# Fitting a nanobody to a MORN repeat variant

How does a binder grip a surface where nonpolar patches lie among charges and exposed backbone? It must cover the greasy parts while leaving polar groups with water or a new partner. That is the problem at this site on a MORN repeat variant from Salipaludibacillus aurantiacus.

Target: MVKYNVVKIEYHDKNGKKIKFDCQDVELFDNTPEYTGYWSAERVTYKDFRLTEKNRSQFIFYTDQHIRLEGRGAVQSNGQNGYSIIGEGELVRK

Starting nanobody: QVQLQESGGGLVQAGGSLRLSCAASGTIVSSNPMGWYRQAPGKQREWVAGILKSGITLYADFVKGRFTISRDNAKNTVFLQMNSLKPEDTAVYYCNRALFGQKLSDLPWGKGTQVTVSS

Predicted structure:
Amino acid sequence: MVKYNVVKIEYHDKNGKKIKFDCQDVELFDNTPEYTGYWSAERVTYKDFRLTEKNRSQFIFYTDQHIRLEGRGAVQSNGQNGYSIIGEGELVRK
Amino acid sequence: QVQLQESGGGLVQAGGSLRLSCAASGTIVSSNPMGWYRQAPGKQREWVAGILKSGITLYADFVKGRFTISRDNAKNTVFLQMNSLKPEDTAVYYCNRALFGQKLSDLPWGKGTQVTVSS
């Protein structure tokens, strides 16, 4: 399992509009086959946020190490305006 | 303590269909992401499908629209409808909570249900 600190997230909403937002305390986990799921971004907080639980999208993650990672996933609400983004395929480094 | 009972497996010819069921206790199906996994002989257990708390469904790429995960919250039960089955789908199928970032070996697995697809 590889862990990244995410500083920015980008995706397209259901209307095709590009959304980009800055992050604090967001961790991106890239799982190996012995772990549950492909990848997840955790503790995505609700501030100036347009994500909905019905969003399935291609997400782009920008890390504090200047690494860019992309993957298809869906949003899960954790309550208190917190979210997870759950992957359904490989996370690709760019 | 989480307990999971898988059922609905069997022997089916290629192109056929099966519907798997997973009765859960000690966890609330509607309050957790849930998933299906499979393990063929000599292979590692692999994720097949997931259903999030919101009801959004996720699928491994090899599913290619052939399987559908669903749930019945009143019965605390998760289902996997498998259509257009292929011999390579032969495996023991398991359900579990889809707790991301945990080792599969640390989860409380049920006995699974055998699916065998003949050519």

All structures and outcomes here come from a model's predictions of the interface, not from measurement. Numbering is sequential along each chain, not by antibody convention. Replacements are always in the binder, whose binding loops are CDR1, CDR2 and CDR3.

## 1. Leu58Glu and Lys103Gln

Leu58 in CDR2 rests against target Ile86 and Glu88, and Lys103 in CDR3 against target Tyr35. What happens when the first gains a charge and the second loses one?

Result: The design is predicted to bind much more weakly. No reliable pose emerges, but glutamate may be repelled by target Glu88.

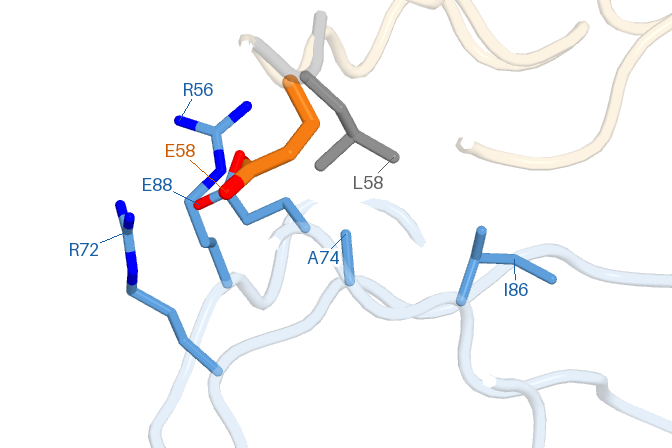
Leu58Glu overlaid on the earlier pose near target Ile86 and Glu88, with the old side chain gray, the new orange and target residues blue. Only one of the repeated predictions is pictured each time, with dashes for its possible hydrogen bonds; the text counts only contacts that most of the models share.

## 2. Thr57Val and Leu58Trp

The backbone of Thr57 hydrogen-bonds to target Arg56, while Leu58 touches target Ile86 and Glu88. Does more nonpolar surface suit this stretch?

Result: The pair is predicted to be damaging. The pose is uncertain, though tryptophan may be too bulky here.

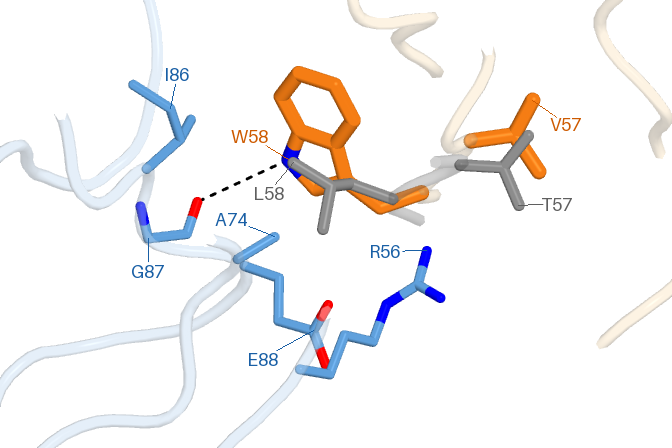
Thr57Val and Leu58Trp near target Arg56, Ile86 and Glu88.

## 3. Pro33Tyr

Pro33 in CDR1 lies against target Gln76. What does an aromatic ring do there?

Result: It is predicted to be tolerated, with no real change, and proline stays. Tyrosine only grazes target Gln76, so its bulk apparently adds little.

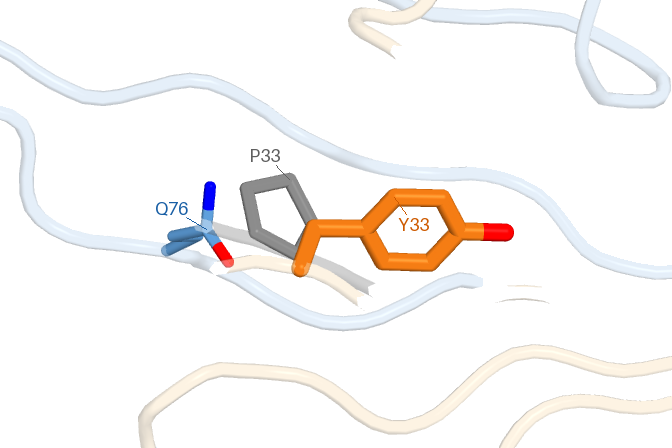
Pro33Tyr beside target Gln76.

## 4. Ala98Met and Gly101Arg

In CDR3, Ala98 has no lasting target contact, and the Gly101 backbone hydrogen-bonds to target Thr36. How do longer side chains fare?

Result: They are predicted to stabilize the complex, and both are carried forward. Arg101 trades the hydrogen bond for packing against target Phe29, while Met98 still lacks a steady partner. The new packing may help, but either replacement could be responsible.

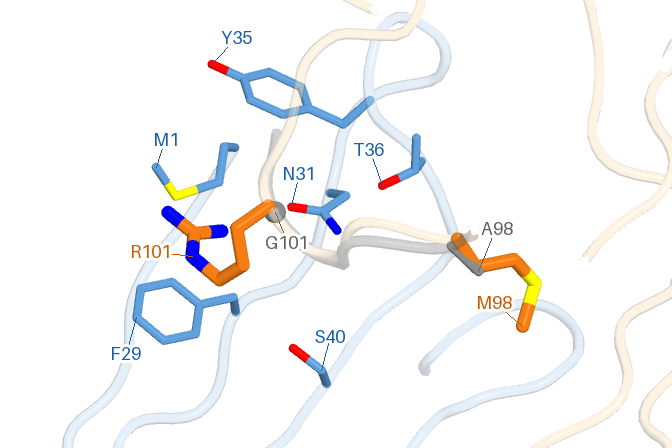
Ala98Met and Gly101Arg with target Phe29, Tyr35 and Thr36.

## 5. Leu58Ala and Leu104Tyr

Leu58 now touches target Arg56, Ile86 and Glu88. Leu104 in CDR3 lies along target Glu34, Tyr35 and Thr36, bonding backbone to backbone with the glutamate. What if one leucine shrinks and the other grows?

Result: Binding is predicted to weaken sharply, with no dependable pose. Alanine may leave a gap, or tyrosine may crowd the target loop.

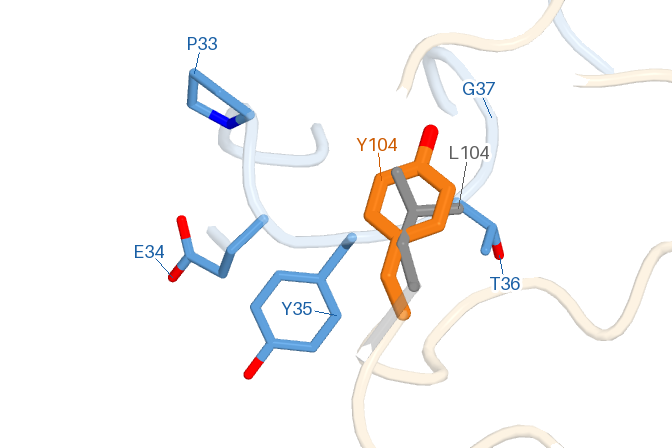
Leu104Tyr beside target Glu34, Tyr35 and Thr36.

## 6. Leu58Thr and Leu99Ile

Leu58 has those same partners, and the backbone of Leu99 in CDR3 bonds to target Thr36. How does branching nearer the backbone affect them?

Result: The design is far inferior by the score. Ile99 keeps its bond, but Thr58 touches only target Glu88, which loses its contacts with binder Trp47 and Tyr59. This suggests that Leu58 helps seat its neighbors.

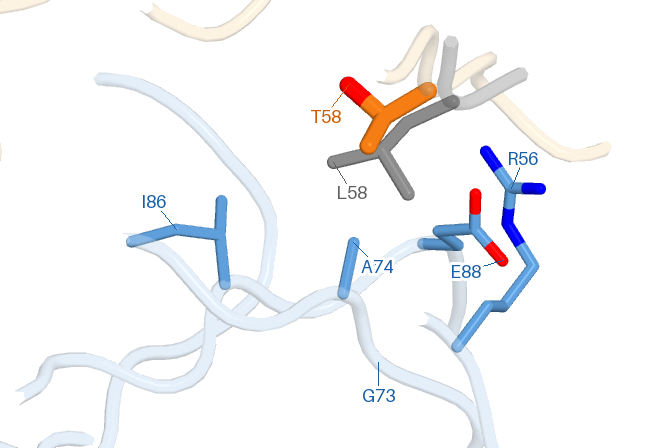
Leu58Thr near target Arg56, Ile86 and Glu88.

## 7. Pro33Tyr

Pro33 still meets target Gln76. What does tyrosine do with Met98 and Arg101 present?

Result: This time it is predicted to destabilize the complex. Tyr33 reaches target Gln76 and Ile86, and binder Ser54 bonds to that glutamine, but Leu58 loses target Arg56. The ring may gain its contacts by shifting CDR2.

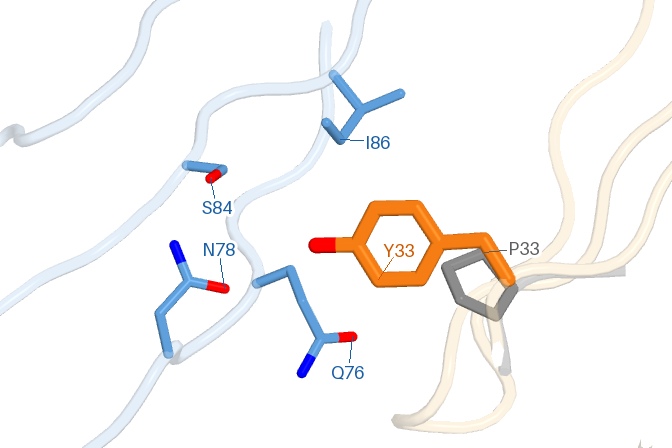
Pro33Tyr with target Gln76 and Ile86.

## 8. Leu52Trp and Leu58Val

Leu52 in CDR2 covers target Ala74 and Ile86, and Leu58 shares that isoleucine. What follows from moving bulk between them?

Result: The change is predicted to be severely damaging, and the pose is unresolved. Tryptophan may not fit, or valine may fall short.

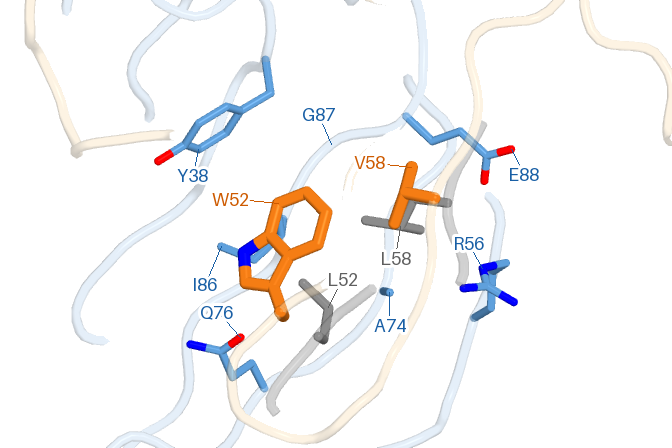
Leu52Trp and Leu58Val near target Ala74, Ile86 and Glu88.

## 9. Ile56Leu

Ile56 in CDR2 contacts target Lys54, Asn55, Arg56 and Ala74. What does moving one methyl group do?

Result: Much weaker binding is predicted. Leu56 loses target Arg56, and binder Leu52 loses target Ile86. Shape probably matters here, though these contacts alone do not explain so large a drop.

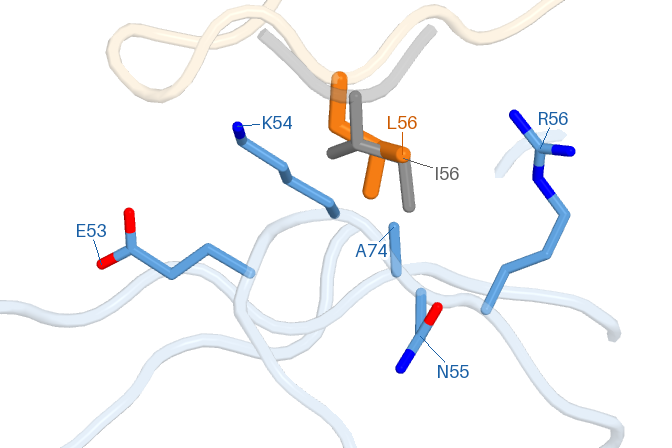
Ile56Leu among target Lys54, Asn55, Arg56 and Ala74.

## 10. Arg101Trp

Arg101 leans on target Phe29. How does an uncharged ring compare?

Result: It is predicted to be neutral, so arginine remains. Trp101 packs against target Glu42 and bonds through its backbone to target Tyr35, while Leu52 gains target Gln76. These contacts may offset the one lost.

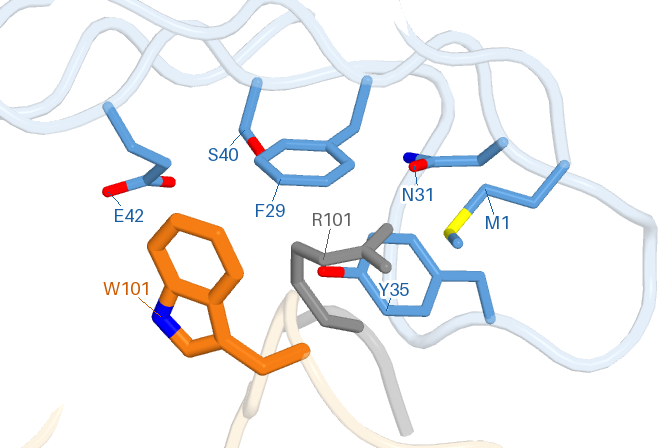
Arg101Trp with target Phe29, Tyr35 and Glu42.

## 11. Lys53Val and Ile56Thr

Lys53 in CDR2 touches target Gln76, and Ile56 spans target Lys54 to Arg56 plus Ala74. What if the first turns nonpolar and the second polar?

Result: The pair is predicted to destabilize the complex greatly. No trustworthy pose explains why, though design 9 casts suspicion on losing Ile56.

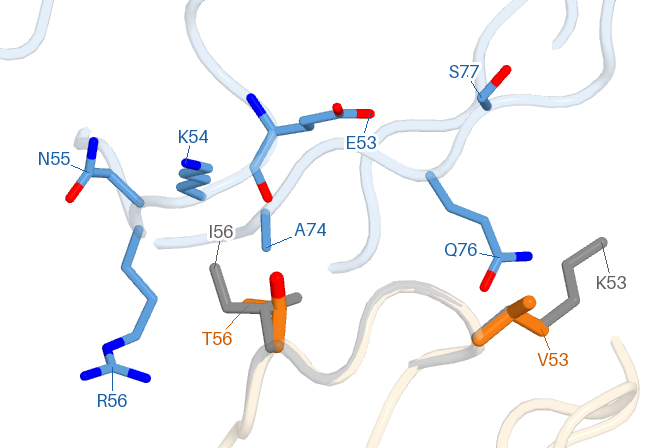
Lys53Val and Ile56Thr overlaid on the earlier pose near target Lys54, Arg56 and Gln76.

## 12. Lys53Ser and Phe100Met

Lys53 rests on target Gln76, and Phe100 in CDR3 on target Ile86. How do a short alcohol and a flexible chain serve instead?

Result: They are predicted to weaken binding greatly, leaving the pose in doubt. Either could sacrifice packing surface.

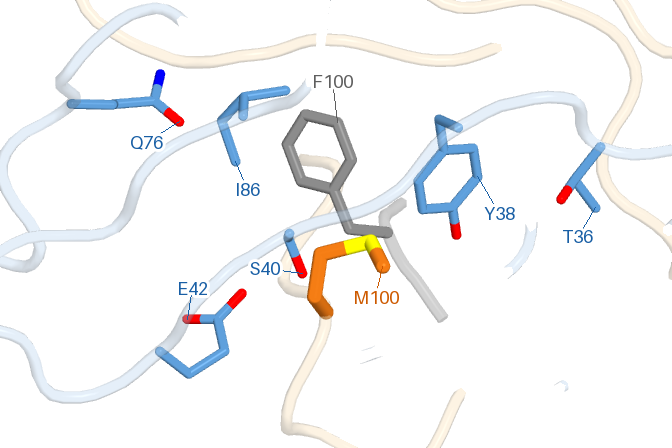
Phe100Met near target Thr36, Ser40 and Ile86.

## 13. Lys53Ser and Gln102Asn

Lys53 meets target Gln76, while Gln102 in CDR3 shares a backbone hydrogen bond with target Thr36. What does shortening both do?

Result: By the score, this design is far inferior, and its placement is unreliable. Serine, shared with design 12, may offer too little surface, but it is never tested alone.

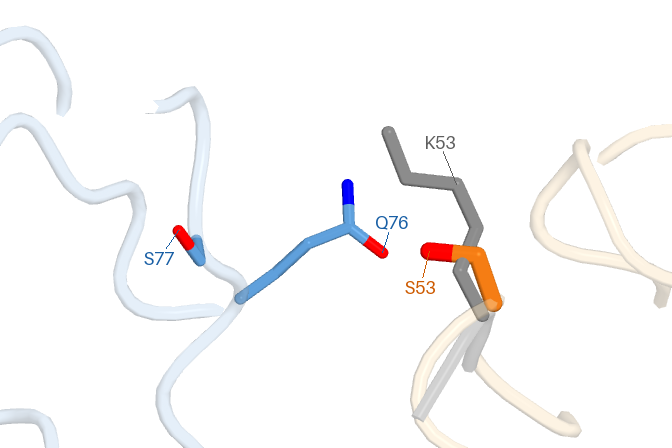
Lys53Ser overlaid on the earlier pose beside target Gln76 and Ser77.

## 14. Pro33Ile

Pro33 sits against target Gln76. What about a branched aliphatic side chain?

Result: This design is predicted to bind more tightly and becomes the best design so far. Ile33 keeps target Gln76, which binder Leu52 now touches too. Isoleucine plausibly fills this space better than proline, without tyrosine's bulk.

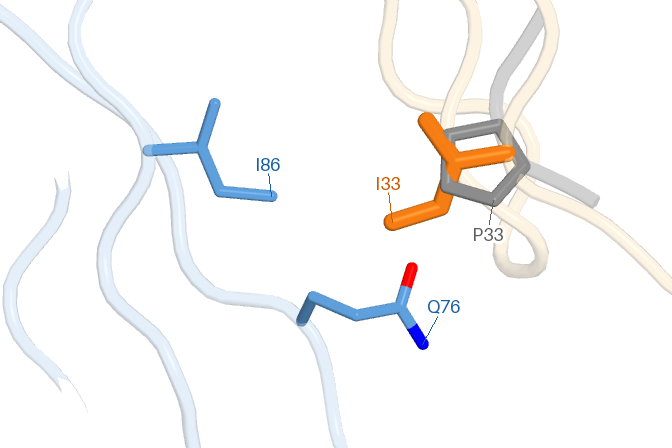
Pro33Ile with target Gln76 and Ile86.

## 15. Leu58Lys and Gln102Glu

Leu58 contacts target Arg56, Ile86 and Glu88, while Gln102 now only brushes target Glu34 and Tyr35. What does charging both positions do?

Result: It is predicted to be highly damaging, with no clear pose. Lysine may be costly to bury, or glutamate may repel target Glu34.

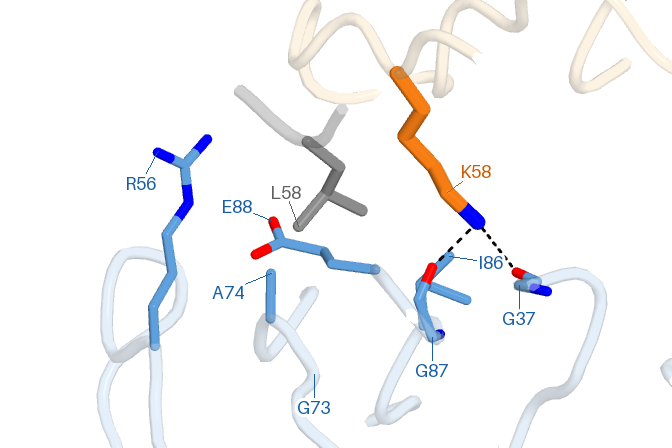
Leu58Lys near target Arg56, Ile86 and Glu88.

## 16. Lys53Thr and Lys103Arg

Lys53 touches target Gln76 and bonds to it through the binder backbone. Lys103 lies against target Glu34 and Tyr35. How do threonine and arginine compare?

Result: The pair is predicted to be advantageous, and both are kept. Thr53 adds a side-chain hydrogen bond to target Gln76, and Arg103 forms a salt bridge with target Glu34. Ile33 gains target Ile86, while Ile56 loses target Ala74. Either new polar pairing could account for the gain.

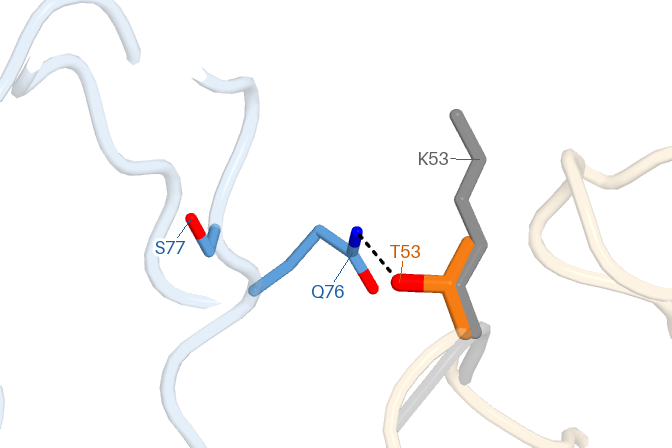
Lys53Thr beside target Gln76 and Ser77.

## 17. Ile33Thr and Thr53Asn

Ile33 covers target Gln76 and Ile86, and Thr53 bonds to that glutamine. What happens when its surroundings become more polar?

Result: Binding is predicted to weaken greatly. Thr33 bonds to target Gln76 but leaves Ile86, and Asn53 scarcely reaches the glutamine. Target Thr36 gains backbone bonds from binder Leu99 and Gln102 but loses its bond to binder Tyr37 and packing with Phe100. The new bonds apparently cannot repay what is lost.

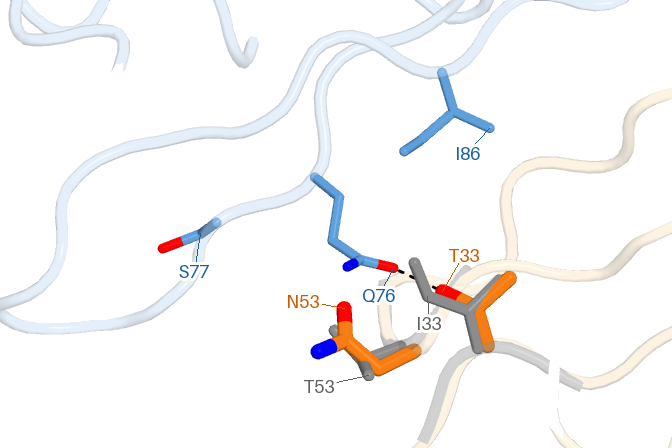
Ile33Thr and Thr53Asn near target Gln76 and Ile86.

## What does this target want?

The overall best is design 16, which carries Pro33Ile, Lys53Thr, Ala98Met, Gly101Arg and Lys103Arg. It has a confidently modelled interface and is predicted to bind far more tightly than the start.

Final nanobody: QVQLQESGGGLVQAGGSLRLSCAASGTIVSSNIMGWYRQAPGKQREWVAGILTSGITLYADFVKGRFTISRDNAKNTVFLQMNSLKPEDTAVYYCNRMLFRQRLSDLPWGKGTQVTVSS

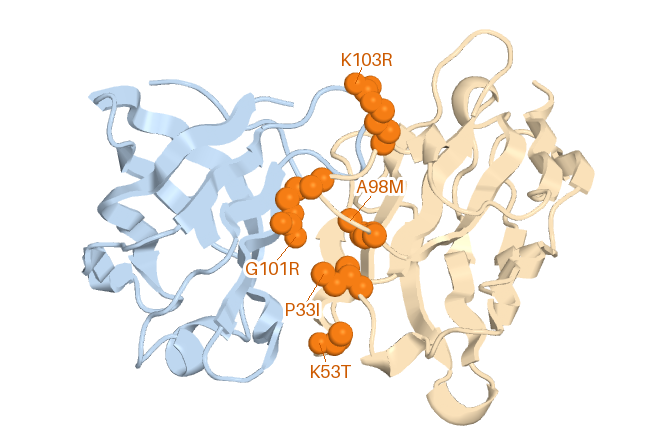
The final complex, with the target pale blue, the binder pale orange and changed side chains as orange spheres.

The predictions favor nonpolar cover for target Ile86, supplied by binder Ile33, Leu58 and Phe100, with isoleucine retained at binder position 56. Every design lacking Leu58 is inferior by the score, although each also carries a second replacement.

Around that center, they favor matched polar partners: binder Thr53 for target Gln76, binder Arg103 for target Glu34, and the unvaried binder Asp61 for target Arg72. Binder Leu104 holds the target loop from Glu34 to Thr36, alongside framework Tyr37 and Trp47. Binder position 101 accepts arginine or tryptophan.

They discourage charging or resizing Leu58, reshaping Ile56, placing tyrosine at position 33, and trading packing near target Ile86 for hydrogen bonds.